Side-chain changes in a minibinder against a bacterial DUF433 domain-containing protein

Target sequence: MSLTTGLLNRITQTPGQCGGRPCIRGMRIRATDILEMLAENVSVTEILEDFPDLELADIQACLLFAARRTDFPNCSNDKNSINSTSPSASCRSA

Starting binder, 88 residues: SERARILQALRELLEDIIYDLGALIEIIRDLARAGNSEEEIRRKTAQMRKLIRWQIGFFIRQLHRAGVNSPEAQELIRELEEIVEILQ

Computed backbone of the complex, before any changes:
């Protein structure tokens, strides 16, 4: 069992919870909430102090989740296909 | 356009805040019906109230960064700041 598999299990997405958006272990904290805090230079230590139910692994899970969603194969060597959400071989998708 | 994308992101941030406020109200109602005291409800909602206060601050900062300063935006900011005080 890899660390990656264990971390990604912390991100849950269930209809009717958090508006169906990716959340942390069923909590009412979205992965995007944590990512926005990090982008605003809120430290990991400060996040954990402000939200004691969170664990370091939850923050790591958010980062890994985001990293996986940005890692798409380039089938046309065109790097501006930002609206493609599938790694399929189609470069014509929008 | 880039401006349209920025304005849409701002709208989505506000929608998240409104959704979370509605959810908080429902949680408070449910906790009260379950017999929790005001002190218990305050304690049990503390993290969610802190998250919403952070979201409001973030939204206001993004409005300023985007140069959105219409009279309507100024009124919204004042209302959101009052909500932050209530959520303390």
């Amino acid at each position: 069992m890899s660390l990656t598999t264990g971390l990604l299990n912390r991100i849950t997405q269930t209809p009717g919870q958090c508006g169906g958006r990716p959340c942390i272990r069923g909590m009412r904290i979205r992965a995007t909430d944590i990512l926005e805090m990090l982008a605003e230079n809120v430290s990991v230590t400060e996040i954990l102090e402000d939200f004691p139910d969170l664990e370091l692994a939850d923050i790591q899970a958010c980062l890994l989740f985001a990293a996986r969603r940005t890692d798409f194969p380039n089938c046309s060597n065109d790097k501006n296909s930002i609206n493609s959400t599938s790694p399929s071989a189609s470069c014509r998708s929008a | 356009s880039e401006r349209a994308r920025i304005l849409q992101a701002l709208r989505e941030l506000l929608e998240d805040i409104i959704y979370d406020l509605g959810a908080l109200i429902e949680i408070i109602r449910d906790l009260a019906r379950a017999g929790n005291s005001e002190e218990e409800i305050r304690r049990k909602t503390a993290q969610m109230r802190k998250l919403i206060r952070w979201q409001i601050g973030f939204f206001i900062r993004q409005l300023h960064r985007a140069g959105v300063n219409s009279p309507e935006a100024q009124e919204l900011i004042r209302e959101l700041e009052e909500i932050v005080e209530i959520l303390q």

The site on the target combined helical residues (Asp33, Glu36, Met37, Glu40, Asp50) with loop residues including Cys18, Gly19, Arg21, Arg28, Ile29, Arg30, Phe51 and Asp53. The binder's first helix faced the arginine-rich loops, while its second lay along a mixed acidic and hydrophobic surface. All structures and outcomes here were computed, and none came from an assay. Each trial was compared with the baseline, meaning the best design up to that point.

In trial 1, the Asp16 to Trp variant was predicted to bind about as tightly as the baseline. This first-helix aspartate had formed a salt bridge with target Arg21 and touched Arg30, and tryptophan rested against both. Aromatic contact may have made up for the lost charge pair. The change was not kept.

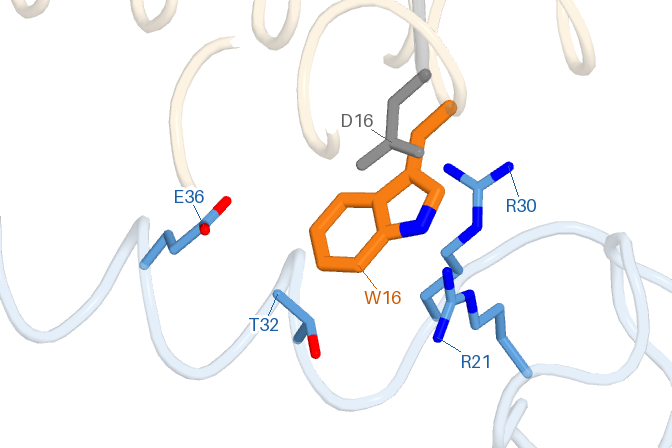
Asp16 to Trp near target Arg21 and Arg30, with the old side chain gray, the new one orange and target residues blue. Only one of the repeated predictions is pictured each time, with dashes for its possible hydrogen bonds; the discussion ignores those that don't recur across predictions.

Trial 2 introduced Ile27 to Leu and Leu51 to Phe, and predicted binding weakened sharply. Ile27, on the first helix, had leaned on target Arg28, while Leu51, on the second, had sat among target Ile29, Asp33 and Phe51. The variant could not be placed reliably on the target, and this trial alone could not assign blame.

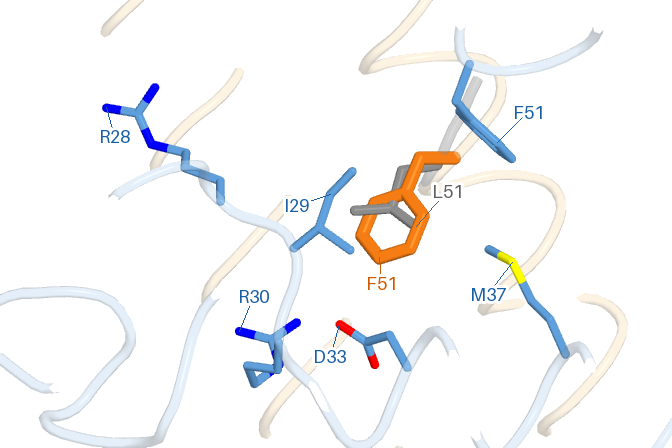
Leu51 to Phe among target Ile29, Asp33, Met37 and Phe51.

In trial 3, Leu51 to Phe alone was strongly unfavorable for predicted binding. Again no trustworthy bound arrangement emerged, so this change was enough to cause a large loss. The space between target Ile29, Asp33 and Phe51 probably suited leucine but not a larger, rigid ring. Leu51 stayed.

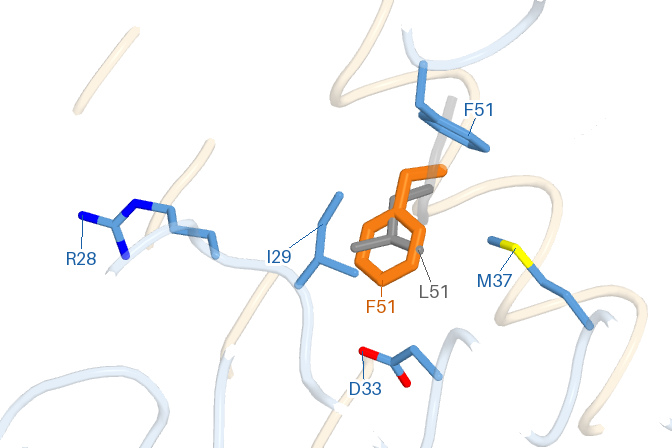
Leu51 to Phe beside target Ile29, Asp33 and Phe51.

In trial 4, computed affinity after Ala23 to Pro stood level with the baseline. Alanine had only grazed target Arg28, and proline made fuller contact. Proline tends to strain a helix, which might have offset any gain in this first-helix position. Alanine was retained.

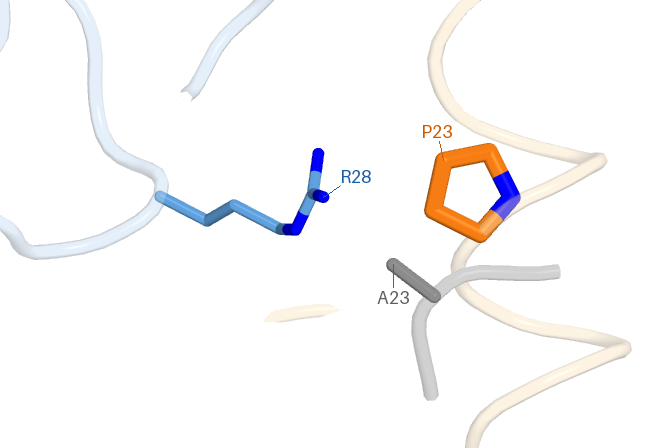
Ala23 to Pro next to target Arg28.

Trial 5 paired Tyr19 to Trp with Lys50 to Ala and left predicted binding essentially unaffected. Tyr19, on the first helix, had touched target Cys18 and hydrogen-bonded to the Gly19 backbone, whereas tryptophan simply lay against Gly19. On the second helix, Ala50 kept lysine's contact with target Phe51 but lost its salt bridge to Asp50. Those polar links seemed dispensable, though the changes could have offset each other. Neither was kept.

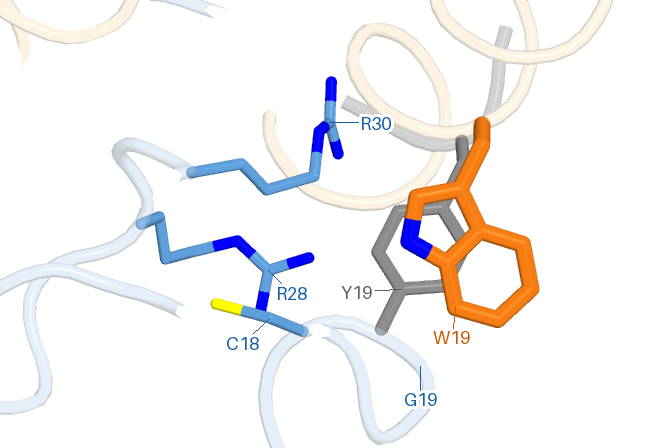
Tyr19 to Trp near target Cys18 and Gly19.

In trial 6, the Met48 to Asp variant was predicted to bind more tightly than the baseline. Methionine, on the second helix, had rested against target Arg28, and aspartate formed a salt bridge with it. A carboxylate was plausibly a better partner for that positive charge than a nonpolar chain. This became the baseline.

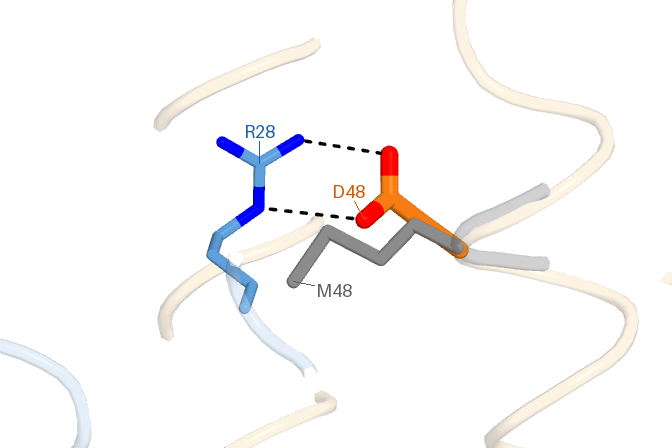
Met48 to Asp beside target Arg28.

When trial 7 introduced Asp16 to Tyr, modelled binding improved. Tyrosine lay against target Arg21 and Arg30, giving up the salt bridge to Arg21, and binder Asp20 also lost its bridge to Arg30. Aromatic rings can stack well on arginines, but tryptophan had touched the same residues without a gain. Tyrosine's smaller ring and hydroxyl may have fitted better, or the presence of Asp48 may have mattered. Tyr16 was carried forward.

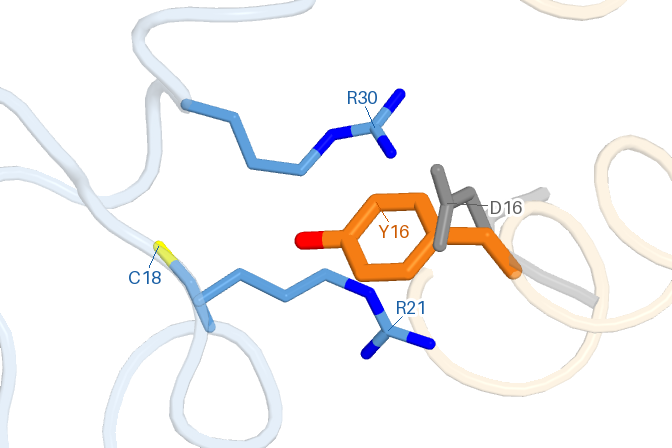
Asp16 to Tyr near target Cys18, Arg21 and Arg30.

In trial 8, Glu12 to Met was unfavorable for predicted binding. Neither side chain had a lasting contact with the target from this first-helix position, so the contacts did not explain the loss. Glu12 stayed.

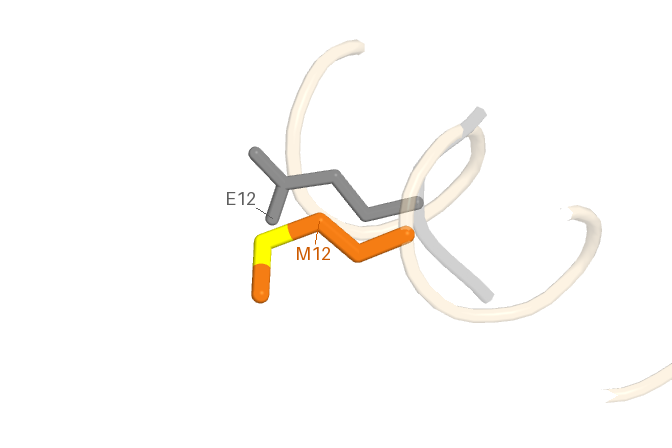
Glu12 to Met, with no target residue close enough to draw.

In trial 9, expected affinity after Asn36 to Glu matched the baseline. This binder loop position made no persistent target contact before or after, so the added charge apparently had nothing to act on. It was not adopted.

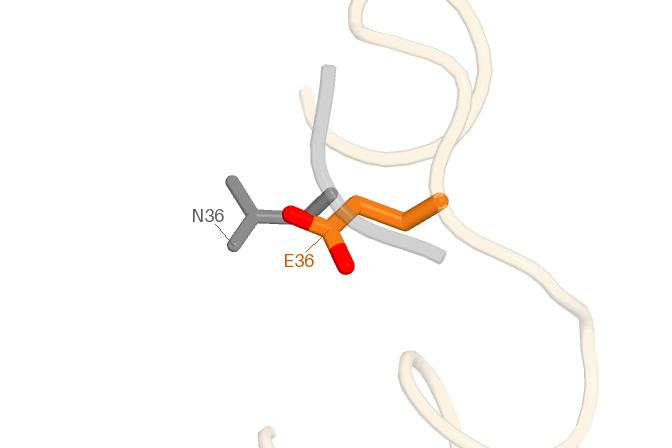
Asn36 to Glu, with no target residue near enough to show.

Trial 10 came down to no real difference in predicted binding for Gln62 to Leu. Glutamine, on the second helix, had only brushed target Glu40, and leucine made no consistent contact. That marginal touch probably contributed little, and the baseline stood.

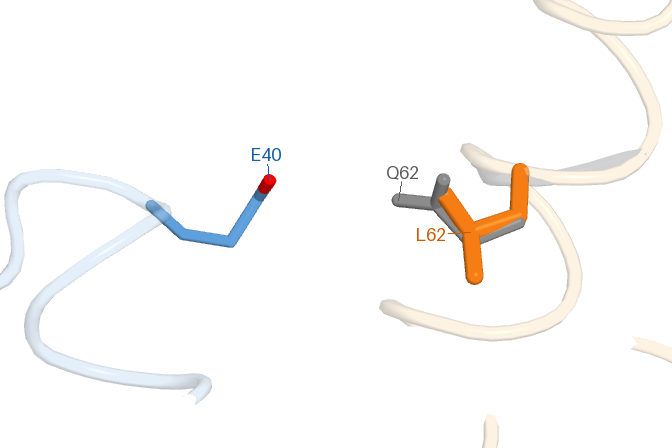
Gln62 to Leu near target Glu40.

In trial 11, the Glu75 to Arg variant was expected to bind about as tightly as the baseline. The position lay on the third helix, and neither residue engaged the target, which likely explained why even a charge reversal mattered so little. It was set aside.

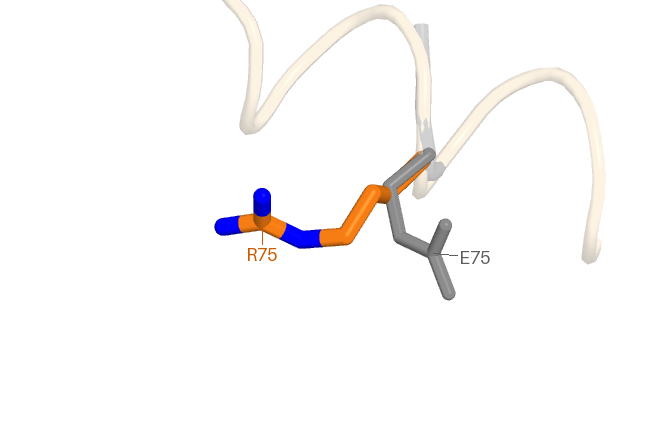
Glu75 to Arg, with no target residue in the close-up.

With Ala34 to Ser introduced in trial 12, predicted binding stayed about the same. Neither residue held a target contact from this end of the first helix. Elsewhere, binder Asp20 gained a backbone hydrogen bond with target Arg28, to no evident benefit. Ala34 remained.

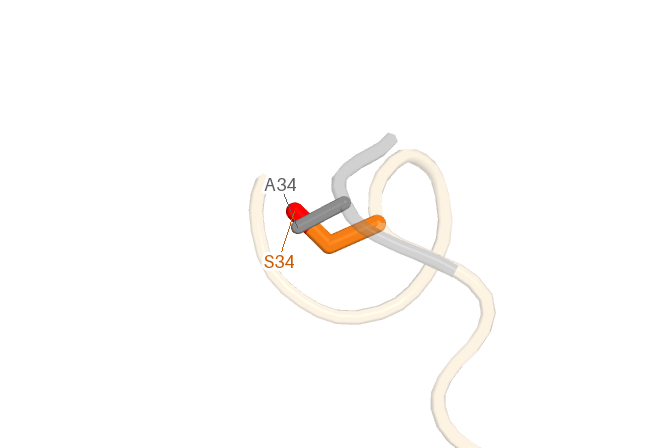
Ala34 to Ser, with no target residue close enough to draw.

In trial 13, Ala34 to Ser together with Glu75 to Arg was neutral for computed binding. Both positions again stayed out of the interface, and the pair behaved as each change had alone. Neither was carried forward.

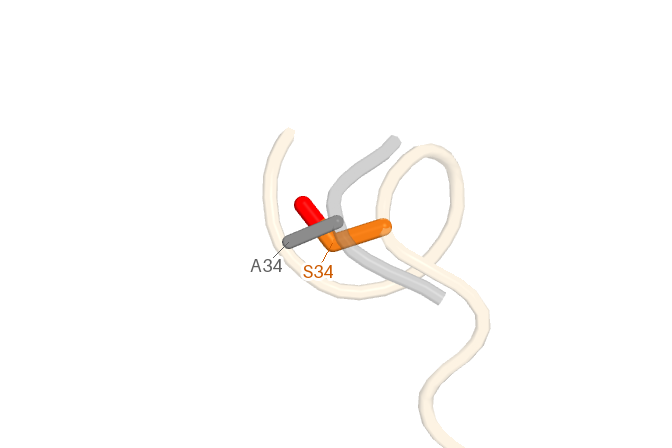
Ala34 to Ser in the paired variant, with no target residue near enough to show.

In trial 14, predicted affinity after Ser1 to Asn and Asp20 to Ala stood above the baseline. Position 1, at the binder's tip, had no regular target contact in either form. Asp20, on the first helix, had by now been forming a salt bridge with target Arg28, which alanine gave up without a replacement. Perhaps Asp20 had competed with Asp48 for that arginine, or alanine steadied the helix. The contacts did not explain the gain, and neither change was tested alone. Both entered the baseline.

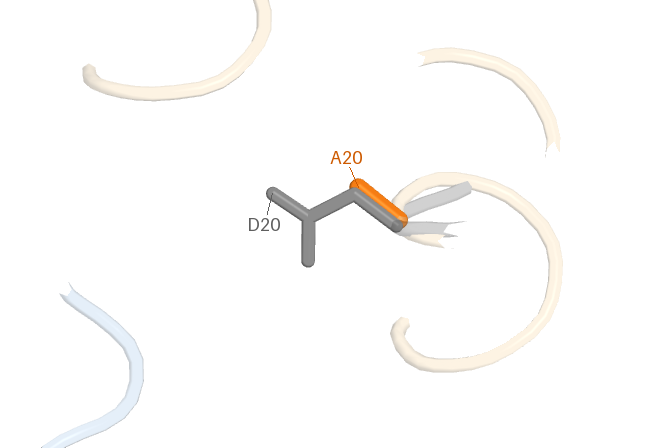
Asp20 to Ala, with the old binder laid onto the new pose and no target residue close enough to draw.

The verdict on Lys50 to Glu in trial 15 was far poorer predicted binding. Lysine had lain against target Phe51 and formed a salt bridge with Asp50, while the glutamate variant yielded no dependable pose. Since alanine had been tolerated here in trial 5, repulsion from target Asp50 was a likelier cause than the missing bridge alone. Lys50 stayed.

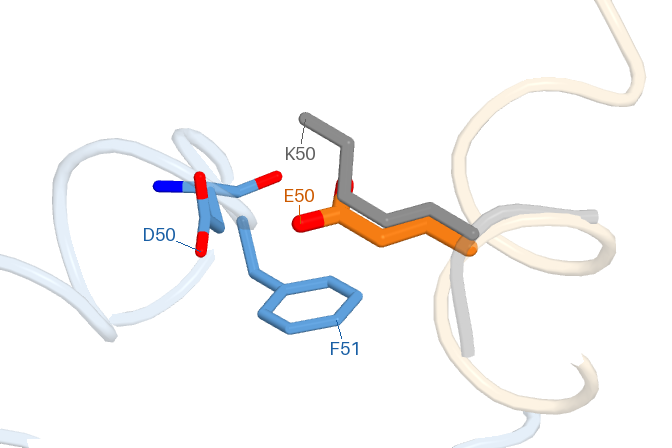
Lys50 to Glu near target Asp50 and Phe51, with the variant laid onto the earlier design's pose.

In trial 16, the variant with Tyr16 to Gln and Phe58 to Trp was predicted to bind much less tightly than the baseline. Tyrosine had by then been touching target Cys18 as well as Arg21 and Arg30. Glutamine hydrogen-bonded to Arg21 and still touched Arg30, but lost Cys18. On the second helix, Trp58 kept phenylalanine's contacts with target Glu36 and Glu40 and added a hydrogen bond to Glu36. Losing the ring at 16, enlarging the one at 58, or both could have outweighed the new bonds. Neither change was kept.

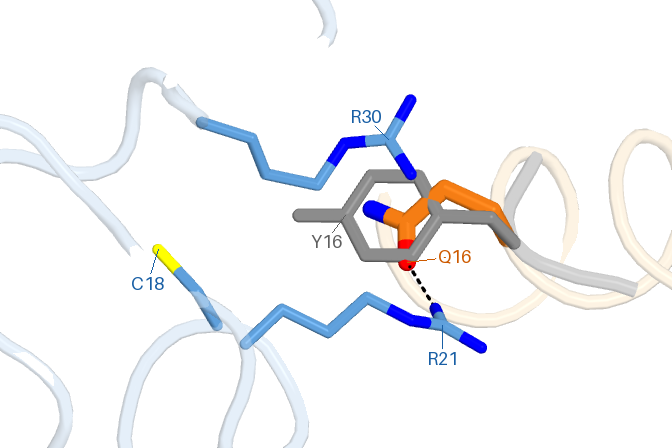
Tyr16 to Gln near target Cys18, Arg21 and Arg30.

When trial 17 introduced Leu13 to Tyr and Arg65 to Ala, modelled binding weakened. Leu13, on the first helix, had scarcely reached target Glu36, and tyrosine hydrogen-bonded to it. On the second helix, Ala65 lost arginine's salt bridge with target Glu40, and binder Trp54 lost contact with Glu40 too. A looser hold on that glutamate was a plausible cause, though the changes were not separated. The baseline stood.

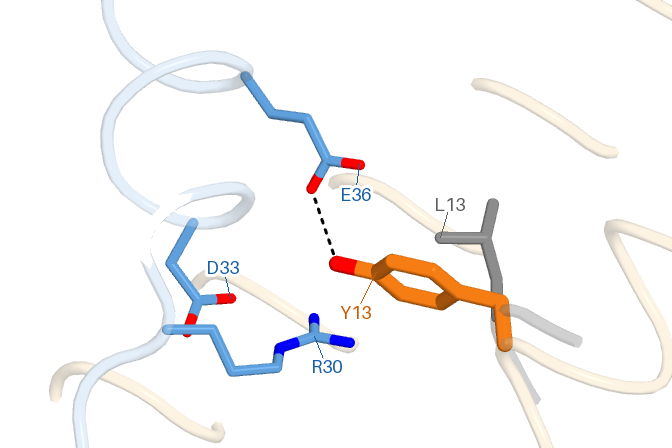
Leu13 to Tyr near target Arg30, Asp33 and Glu36.

In trial 18, Glu12 to Phe with Phe58 to Met was unfavorable for predicted binding. Position 12 still had no lasting target contact. Met58 touched target Glu36 and Glu40 as phenylalanine had, but binder Trp54 again lost Glu40. The ring at 58 may have supported Trp54, although replacing Glu12 had already hurt in trial 8, so either change could have been responsible. Both were dropped.

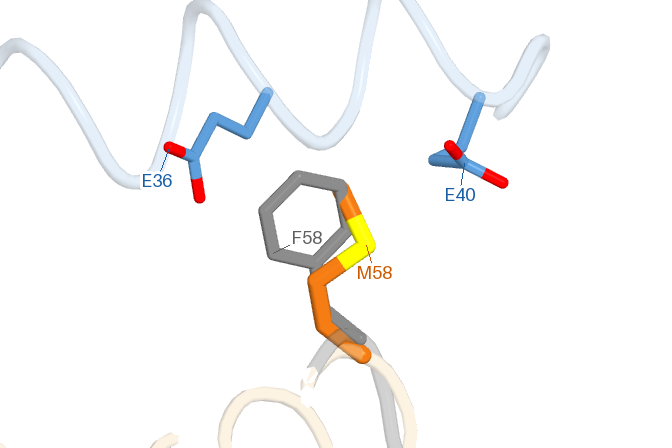
Phe58 to Met beside target Glu36 and Glu40.

In trial 19, computed affinity after Asp48 to His fell below the baseline. Aspartate's salt bridge with target Arg28 gave way to a faint touch from histidine. Together with the methionine result, this suggested that negative charge was what made the position useful. Asp48 stayed.

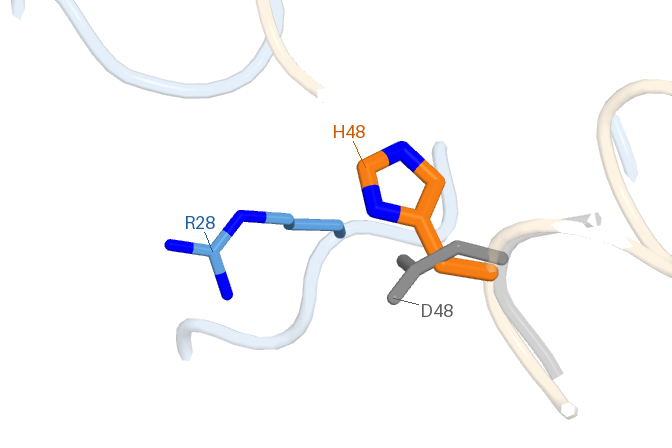
Asp48 to His next to target Arg28.

The best design overall came from trial 14 and carried Ser1 to Asn, Asp16 to Tyr, Asp20 to Ala and Met48 to Asp. It was predicted to bind far better than the starting binder, and its interface was modelled with confidence.

Final binder: NERARILQALRELLEYIIYALGALIEIIRDLARAGNSEEEIRRKTAQDRKLIRWQIGFFIRQLHRAGVNSPEAQELIRELEEIVEILQ

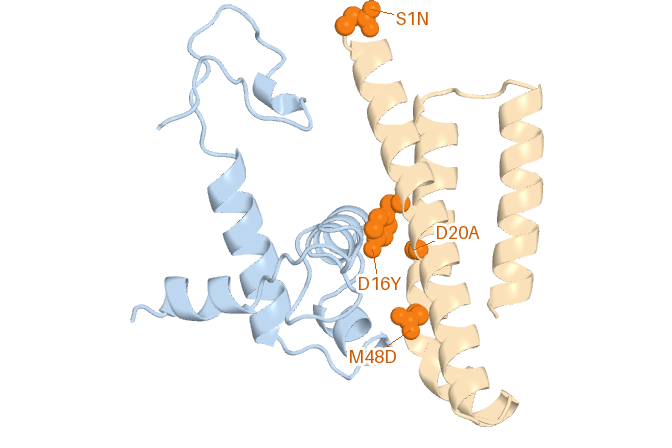
The final complex, with the target pale blue, the binder pale orange and side chains that differ from the start as orange spheres.

On the arginine-rich side of this target, the predictions favored an acidic binder residue at 48, paired with target Arg28, and tyrosine at 16 against target Cys18, Arg21 and Arg30. Binder Tyr19 met target Cys18 and Gly19, and Ile27 leaned on Arg28. Not every arginine needed a salt bridge, since the best design had no acid at 16 or 20.

Along the binder's second helix, the predictions favored leucine at 51 among target Ile29, Asp33 and Phe51. The best model also kept aromatic Trp54 and Phe58 over target Glu36 and Glu40, basic Arg61 and Arg65 paired with Glu40, and Lys50 paired with Asp50. Gln47 and Gln55 hydrogen-bonded to target Asp53 and Asp33, respectively. Several of these were never varied alone, so their individual worth remained uncertain.

The clearest things to avoid, by these predictions, were phenylalanine at binder position 51 and a negative charge at 50, followed by histidine at 48 and methionine at 12. Replacing Phe58 or Arg65 looked risky on the evidence of paired changes, while the substitutions tried at 23, 34, 36, 62 and 75 offered no predicted gain.